# Reading side-chain swaps in a nanobody against a DUF6894 protein

The target is a DUF6894 domain-containing protein from Sphingomonas.

Target sequence: MARYFFHLNQCGSVTADLEGLDLPDLSAGRETAITAARDVMCGELLNGALCLGCHIDIADAKGHVLLTVRFIDAVHVTGL

Starting nanobody, numbered sequentially along the chain: EVQLVESGGGVVQPGGSLRLSCAASGSIRGALLLAWYRQAPGKQRELVALITSGGTASSADSVKGRFTISRVNAKDTVYLQMNSLRPEDTALYYCYMRRYSASGLLAYWGQGTLVTVSS

Predicted complex (target, then binder):
Amino acid sequence: MARYFFHLNQCGSVTADLEGLDLPDLSAGRETAITAARDVMCGELLNGALCLGCHIDIADAKGHVLLTVRFIDAVHVTGL
Amino acid sequence: EVQLVESGGGVVQPGGSLRLSCAASGSIRGALLLAWYRQAPGKQRELVALITSGGTASSADSVKGRFTISRVNAKDTVYLQMNSLRPEDTALYYCYMRRYSASGLLAYWGQGTLVTVSS
């Protein structure tokens, strides 16, 4: 178990996770960030926008970014 | 604005079971975190169980193997199955959600449902 912090970056605008959450490992953190990114993208799409360059940074308590989940990596895009 | 309403609390004998429900007034599907907390008289509020948007579920050591959190996204409802209840489990149980929104990363709390374990 470790505490992970999920910071959302939308074109340079950061929504910080100040509380964090305890997870068994970073793999659980990655799956959490993927699903949260999809939720954010759903909200963007309802307003006619989609930022595939946005991301969620998974950090430790010292602020060290352990993994970055890009929105483009959370979805499979076809038909372009 | 999402509201969380807990139900299912009550009085039960030691060794008994209860299932708590938390109904959300909005979607829970993408919430970063859904959890149950409890607060016993004279004690601080403590985490009981959590489930993430990714489907990872865990329980505090004090309730591990006895309490199971689950979610049904289609009903926007979170559950806590409580088995093998002990007097030490007596507390006010709160539903908790943390979710990204236009206003930031927001925390939502229910009003709580009382669980009393006594003979």

All structures and binding changes here are computed predictions, not measurements.

## Variant 1

With the starting nanobody as the baseline, does T56I send predicted binding up, down or nowhere?

Down. In the binder's CDR2, T56 rests against target P24. Isoleucine also reaches target L23 and A28, and binder L50 picks up target L21. These added contacts do not explain the decline.

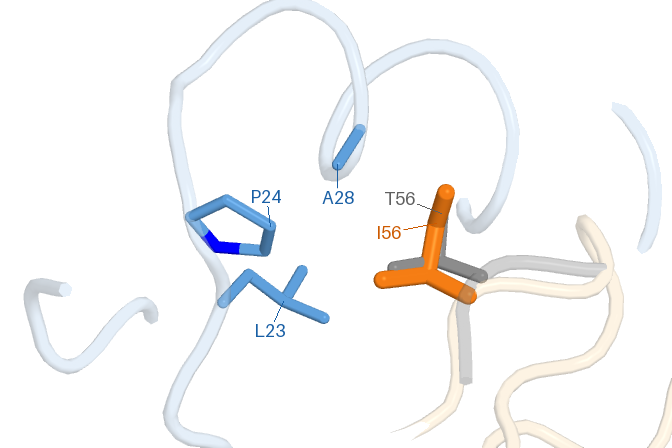
T56I beside target L23, P24 and A28, with the old side chain gray, the new one orange and target residues blue. Throughout, dashed lines are the polar contacts of just the one model drawn; the text goes by what most predictions agree on, which may be fewer bonds.

## Variant 2

Do Y96N, G104E and L105M in CDR3 leave predicted binding better or worse than the baseline?

Worse. Asparagine loses Y96's hydrogen bond to target E19, while position 104 still grazes target T15 and 105 still meets D17. Binder T52 and S53 lose their bonds to target T32, though S53 gains one to T35. The lost bonds may outweigh the gains.

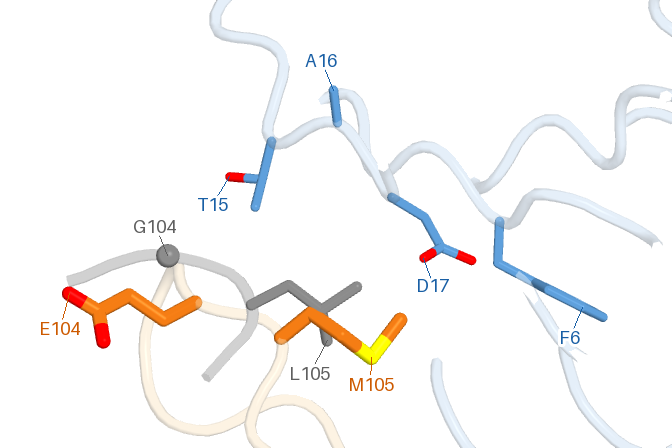
L105M and G104E near target F6, T15, A16 and D17.

## Variant 3

Do A31I, S53A and G54A leave predicted binding unchanged?

No, it falls. In CDR1, the backbones of G30 and I31 gain hydrogen bonds to target D39, but binder R99 loses its salt bridge there. In CDR2, A54 settles against target E31, positions 52 and 53 lose their bonds to target T32, and T56 leaves target P24. No single swap can be blamed.

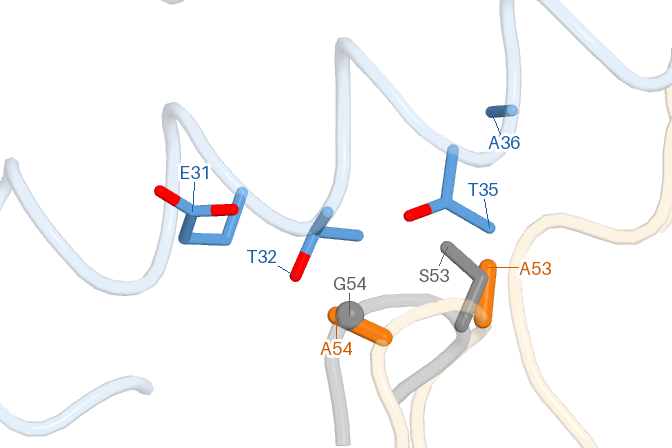
S53A and G54A near target E31, T32, T35 and A36.

## Variant 4

Up, down or flat: where does predicted binding go after L32I, G54H and G104H?

Far down, with no reliable placement for the binder. Its L32 had nestled against target F6 and L21, while the glycines skimmed the target's surface. Altered branching or added bulk could spoil that fit.

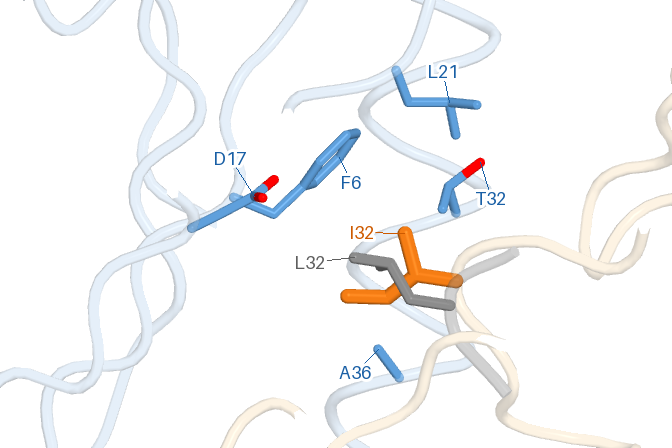
L32I near target F6, D17, L21, T32 and A36.

## Variant 5

Is binding expected to be better or worse with Y96L, R98K and L105S?

Worse. Lysine preserves R98's salt bridges to target D17 and E19, but L96 cannot hydrogen-bond to E19 and S105 lets go of D17. Keeping the positive charge apparently does not make up for the other changes.

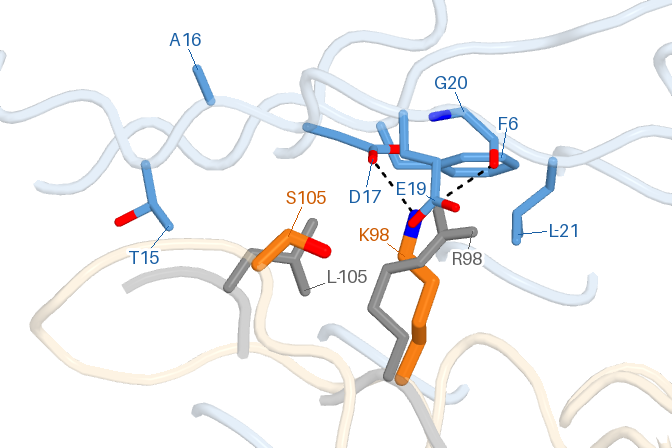
R98K and L105S near target D17, E19, G20 and L21.

## Variant 6

Does predicted binding hold steady after S53R, G54M and Y100R?

No, it drops sharply, and the pose becomes uncertain. Binder Y100 had hydrogen-bonded to the backbone of target F6 and lain against L8, T15, A36 and V40. Arginine may suit that largely nonpolar patch poorly, though the enlarged CDR2 residues could also crowd the target's helix.

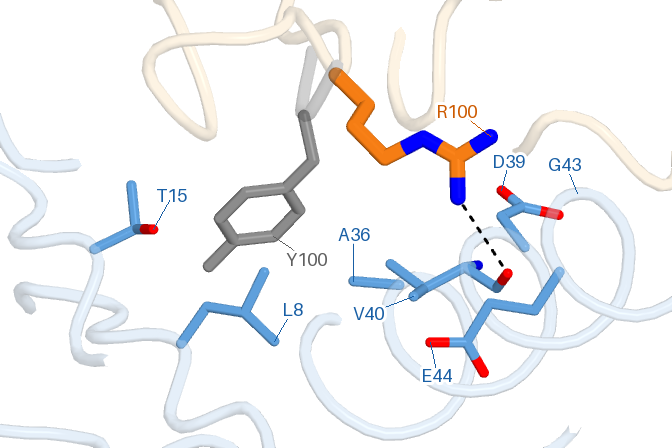
Y100R near target L8, T15, A36 and V40.

## Variant 7

Do L32Q, T52S and S58N raise predicted binding, lower it or leave it flat?

They lower it greatly, leaving no dependable pose. Glutamine brings a polar amide where leucine met target F6 and L21, and serine lacks the methyl group T52 offered target T32. Either might hurt. Binder S58 had only brushed target M1.

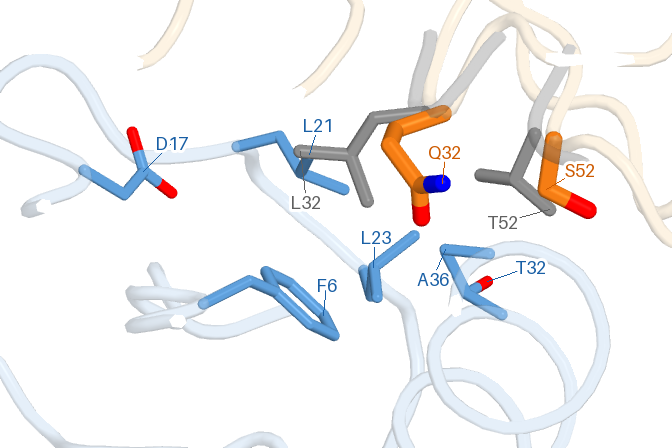
L32Q and T52S, laid onto the earlier pose, near target F6, L21 and T32.

## Variant 8

Does R99H make predicted binding better or worse?

Worse. This CDR3 arginine forms a salt bridge with target D39, whereas the shorter, mostly neutral histidine makes no lasting contact. Losing the bridge with nothing in return is the likely cost.

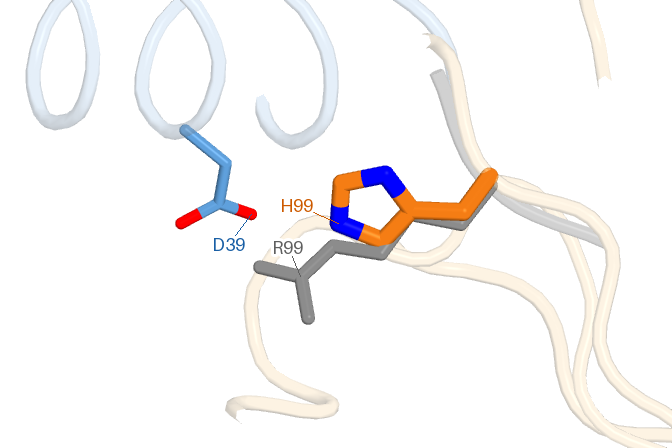
R99H near target D39.

## Variant 9

Is computed binding the same after T52H?

No, it goes down. Histidine touches target L23 and T32 but loses threonine's hydrogen bond to T32. The site seems to suit threonine's particular pairing of a hydroxyl and a compact, branched shape.

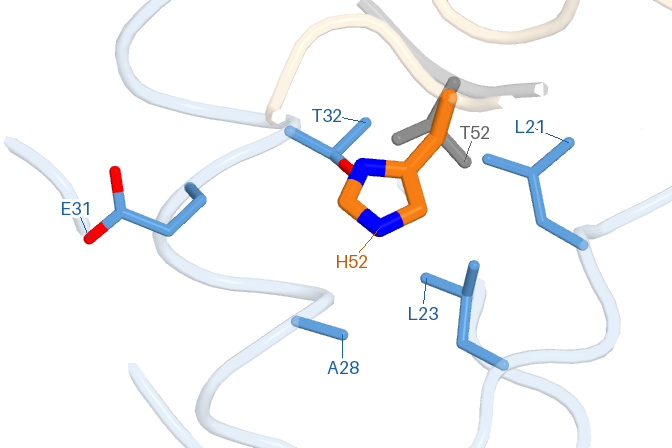
T52H near target L23, A28 and T32.

## Variant 10

After T52V, Y96I and R98T, is predicted binding up, down or flat?

Far down, and the binder finds no trustworthy pose. The swaps remove the groups that hydrogen-bonded to target T32 and E19, along with the charge that paired with D17 and E19. Their combined loss plausibly unseats the binder.

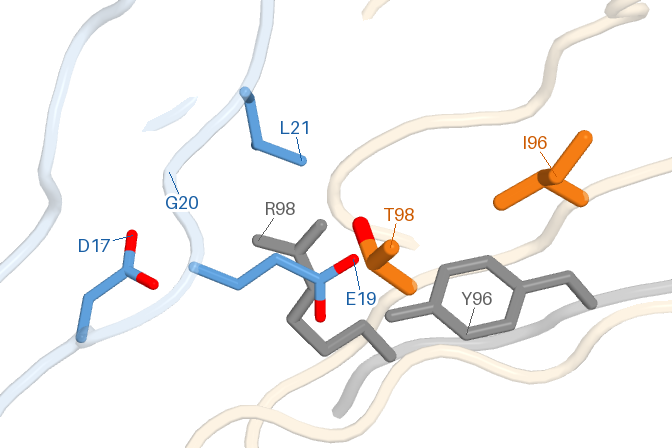
R98T and Y96I near target D17, E19, G20 and L21.

## Variant 11

Do S53A, S58N and S101T predict better or worse binding than the baseline?

Better. A53 gives up serine's bond to the backbone of target T32, but sits against T32 and T35 and bonds to T35 through its own backbone. Binder N58 still only brushes target M1, and position 101 still has no stable contact. A snugger fit at 53 may help, though that swap is not isolated. All three carry forward as the new baseline.

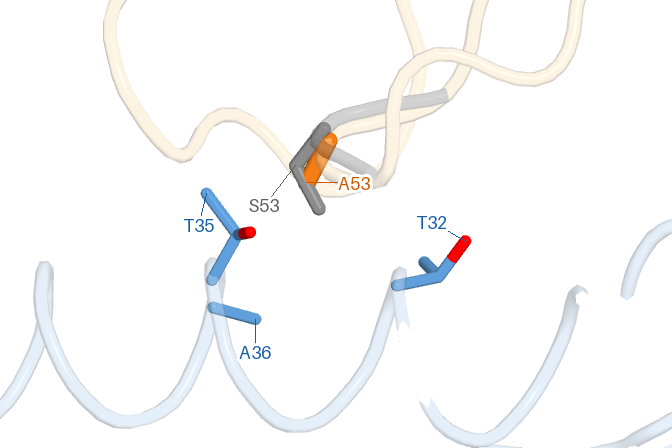
S53A near target T32, T35 and A36.

## Variant 12

Does T56I leave this baseline's predicted binding unchanged?

No, it falls steeply, with no reliable pose. Binder T56 had been touching target L23 and P24. Isoleucine has now fared worse in both backgrounds, suggesting that this spot prefers a smaller or more polar residue.

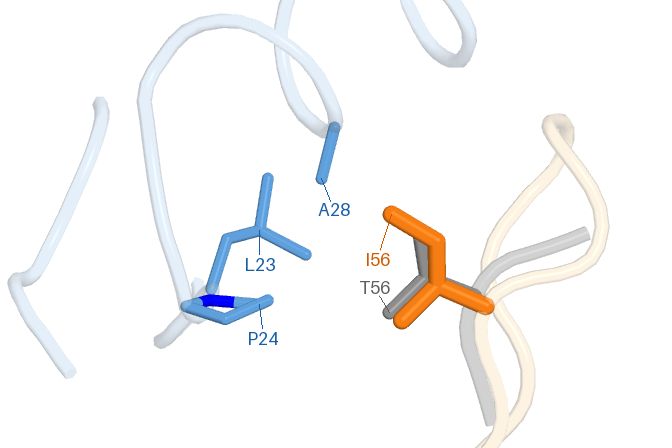
T56I, laid onto the earlier pose, near target L23, P24 and A28.

## Variant 13

Which way, if any, does G30A move predicted binding?

Far down. This CDR1 glycine skims target T35, A36 and D39, while alanine grazes only D39, and binder L33 gains contact with target L21. Such small shifts hardly explain the drop; the loop may need glycine's backbone freedom.

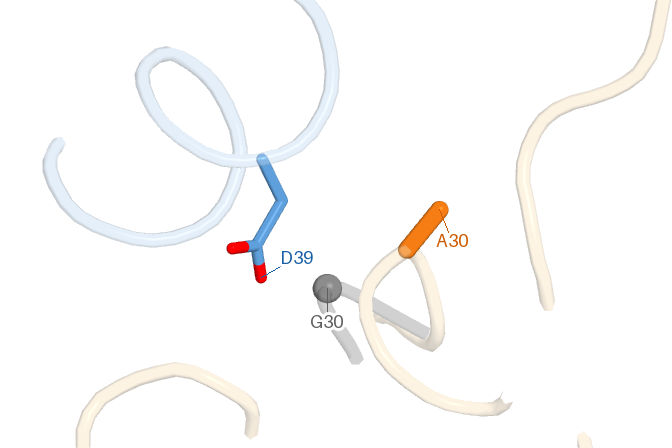
G30A near target D39, with the old binder laid onto the new pose.

## Variant 14

Is modelled binding better or worse with L33D?

Better. In the baseline, this CDR1 leucine has no persistent target contact. Aspartate lies against target L21, as binder L50 now does, but also brings its negative charge close to target E19. The shorter side chain may allow closer seating that outweighs the repulsion. D33 joins the baseline.

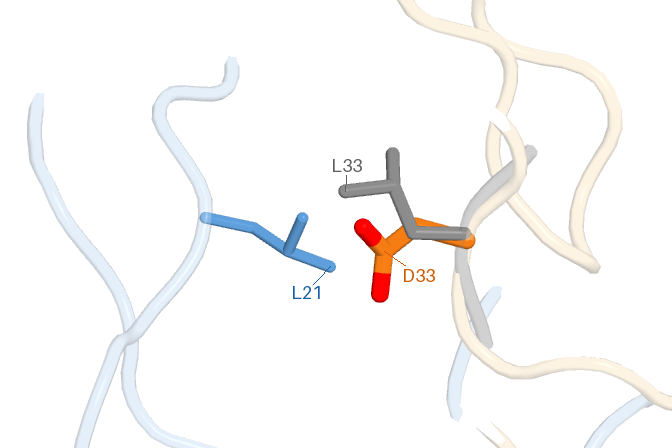
L33D beside target L21.

## Variant 15

Does Y100R leave predicted binding where it was?

No, it plunges, and the pose becomes unreliable. Here the swap acts alone, removing the tyrosine that bonds to the backbone of target F6 and covers L8, T15, A36 and V40. A flexible, charged chain seems a poor substitute for that ring and hydroxyl.

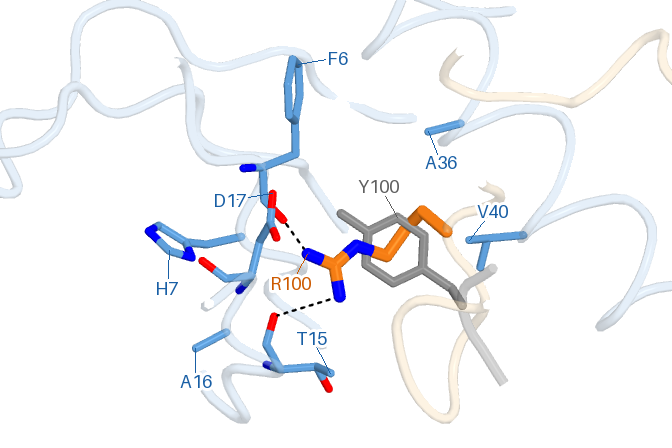
Y100R near target F6, T15, A36 and V40.

## Variant 16

Up, down or flat: what is predicted for binding after G54Y?

Far down. Glycine lightly touches target E31, T32 and T35. Tyrosine leans on E31, while binder T52 loses its hydrogen bond to target T32 and binder A53 loses contact with it. The ring probably pushes CDR2 away from the helix.

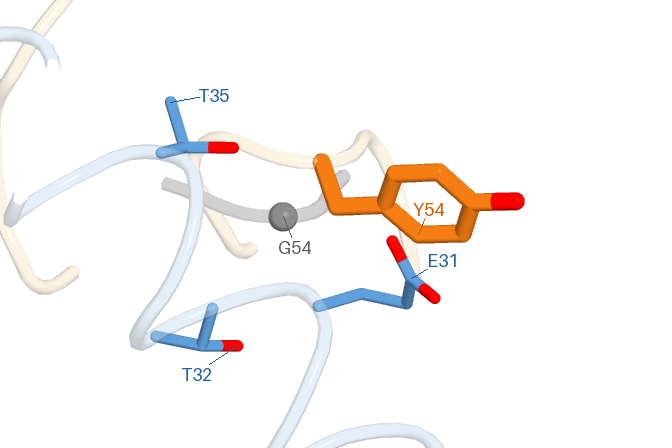
G54Y near target E31, T32 and T35.

## Variant 17

Does D33F leave the binder better or worse off in predicted binding?

Much worse. Phenylalanine keeps contact with target L21 and removes the like-charge encounter with E19. Binder L32 gains target T32, while binder T56 loses target L23. The contacts explain little, but aspartate outperforming both leucine and phenylalanine suggests that nonpolar bulk is unwelcome here.

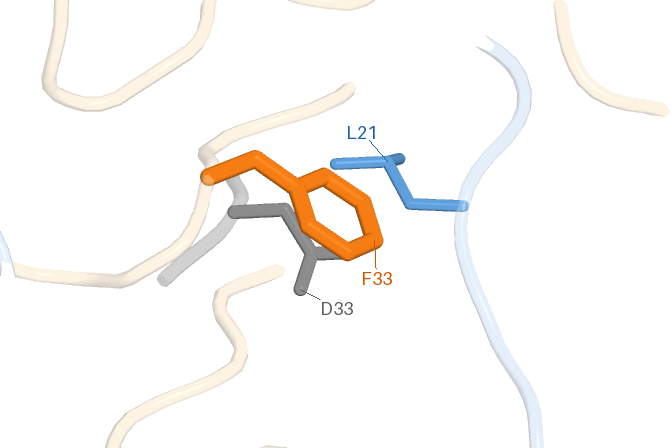
D33F beside target L21.

## Variant 18

Is predicted binding unchanged by A31I?

No, it rises. A31 has no regular target contact. With isoleucine, the backbones of binder positions 30 and 31 hydrogen-bond to target D39, and binder R29 reaches target C42 and G43. Binder D33 no longer crowds target E19, although R99 loses its bridge to target D39 and A53 leaves target T32.

Isoleucine probably helps by reshaping CDR1. The swap was part of the losing variant 3, so its companions or background evidently matter. I31 enters the baseline.

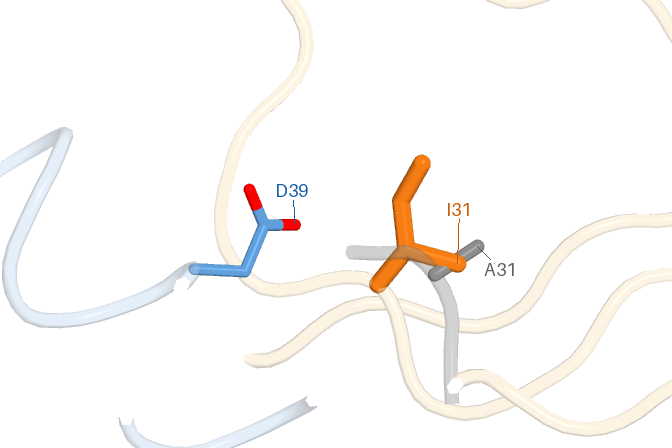
A31I near target D39.

## Variant 19

Do G30N, I31V and Y100K move predicted binding up, down or not at all?

Far down, without a credible pose. The first two swaps alter the stretch whose backbone bonds to target D39, and lysine replaces the tyrosine that meets target F6, L8 and T15. Either disruption could be responsible.

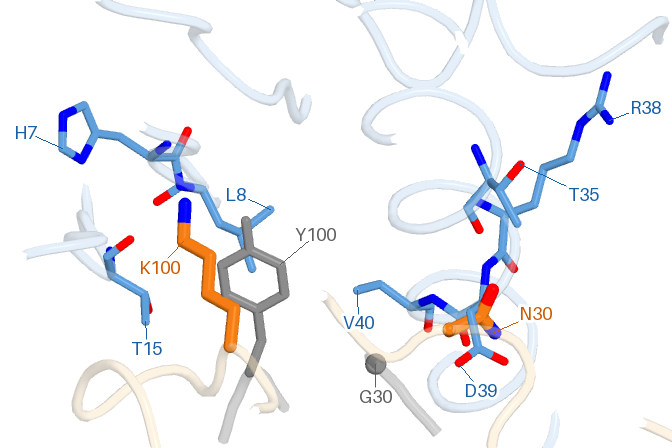
Y100K and G30N, laid onto the earlier pose, near target L8, T15, T35 and D39.

## What this target wants from a binder

The best design is variant 18, carrying A31I, L33D, S53A, S58N and S101T. It is predicted to bind far better than the start, with a confidently modelled interface.

Final sequence: EVQLVESGGGVVQPGGSLRLSCAASGSIRGILDLAWYRQAPGKQRELVALITAGGTANSADSVKGRFTISRVNAKDTVYLQMNSLRPEDTALYYCYMRRYTASGLLAYWGQGTLVTVSS

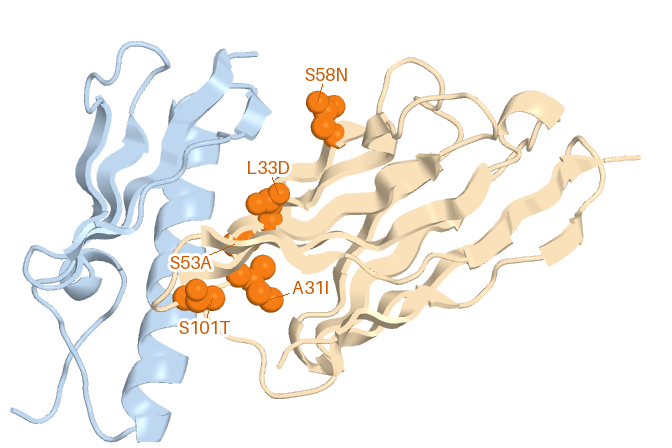
The final complex, with the target pale blue, the binder pale orange and side chains that differ from the start as orange spheres.

In CDR3, the predictions favor tyrosine at 100, bonding to the backbone of target F6 and covering L8 and T15. They also favor keeping positively charged R98 against target D17 and E19, Y96's hydroxyl toward E19, and nonpolar L105 beside D17, although these three were changed only in combinations.

In CDR1, they favor glycine at 30 and isoleucine at 31, presenting backbone to target D39. The best design also keeps nonpolar L32 against target F6 and L21, with short, polar D33 alongside. In CDR2, they favor compact residues: T52 hydrogen-bonding to target T32, A53 against target T35 and A36, glycine at 54, and T56 against target L23, P24 and A28.

The predictions argue against a positive charge at binder position 100, larger residues at 30, 52, 54 or 56, nonpolar bulk at 33, and giving up a bond to target D39 without a replacement.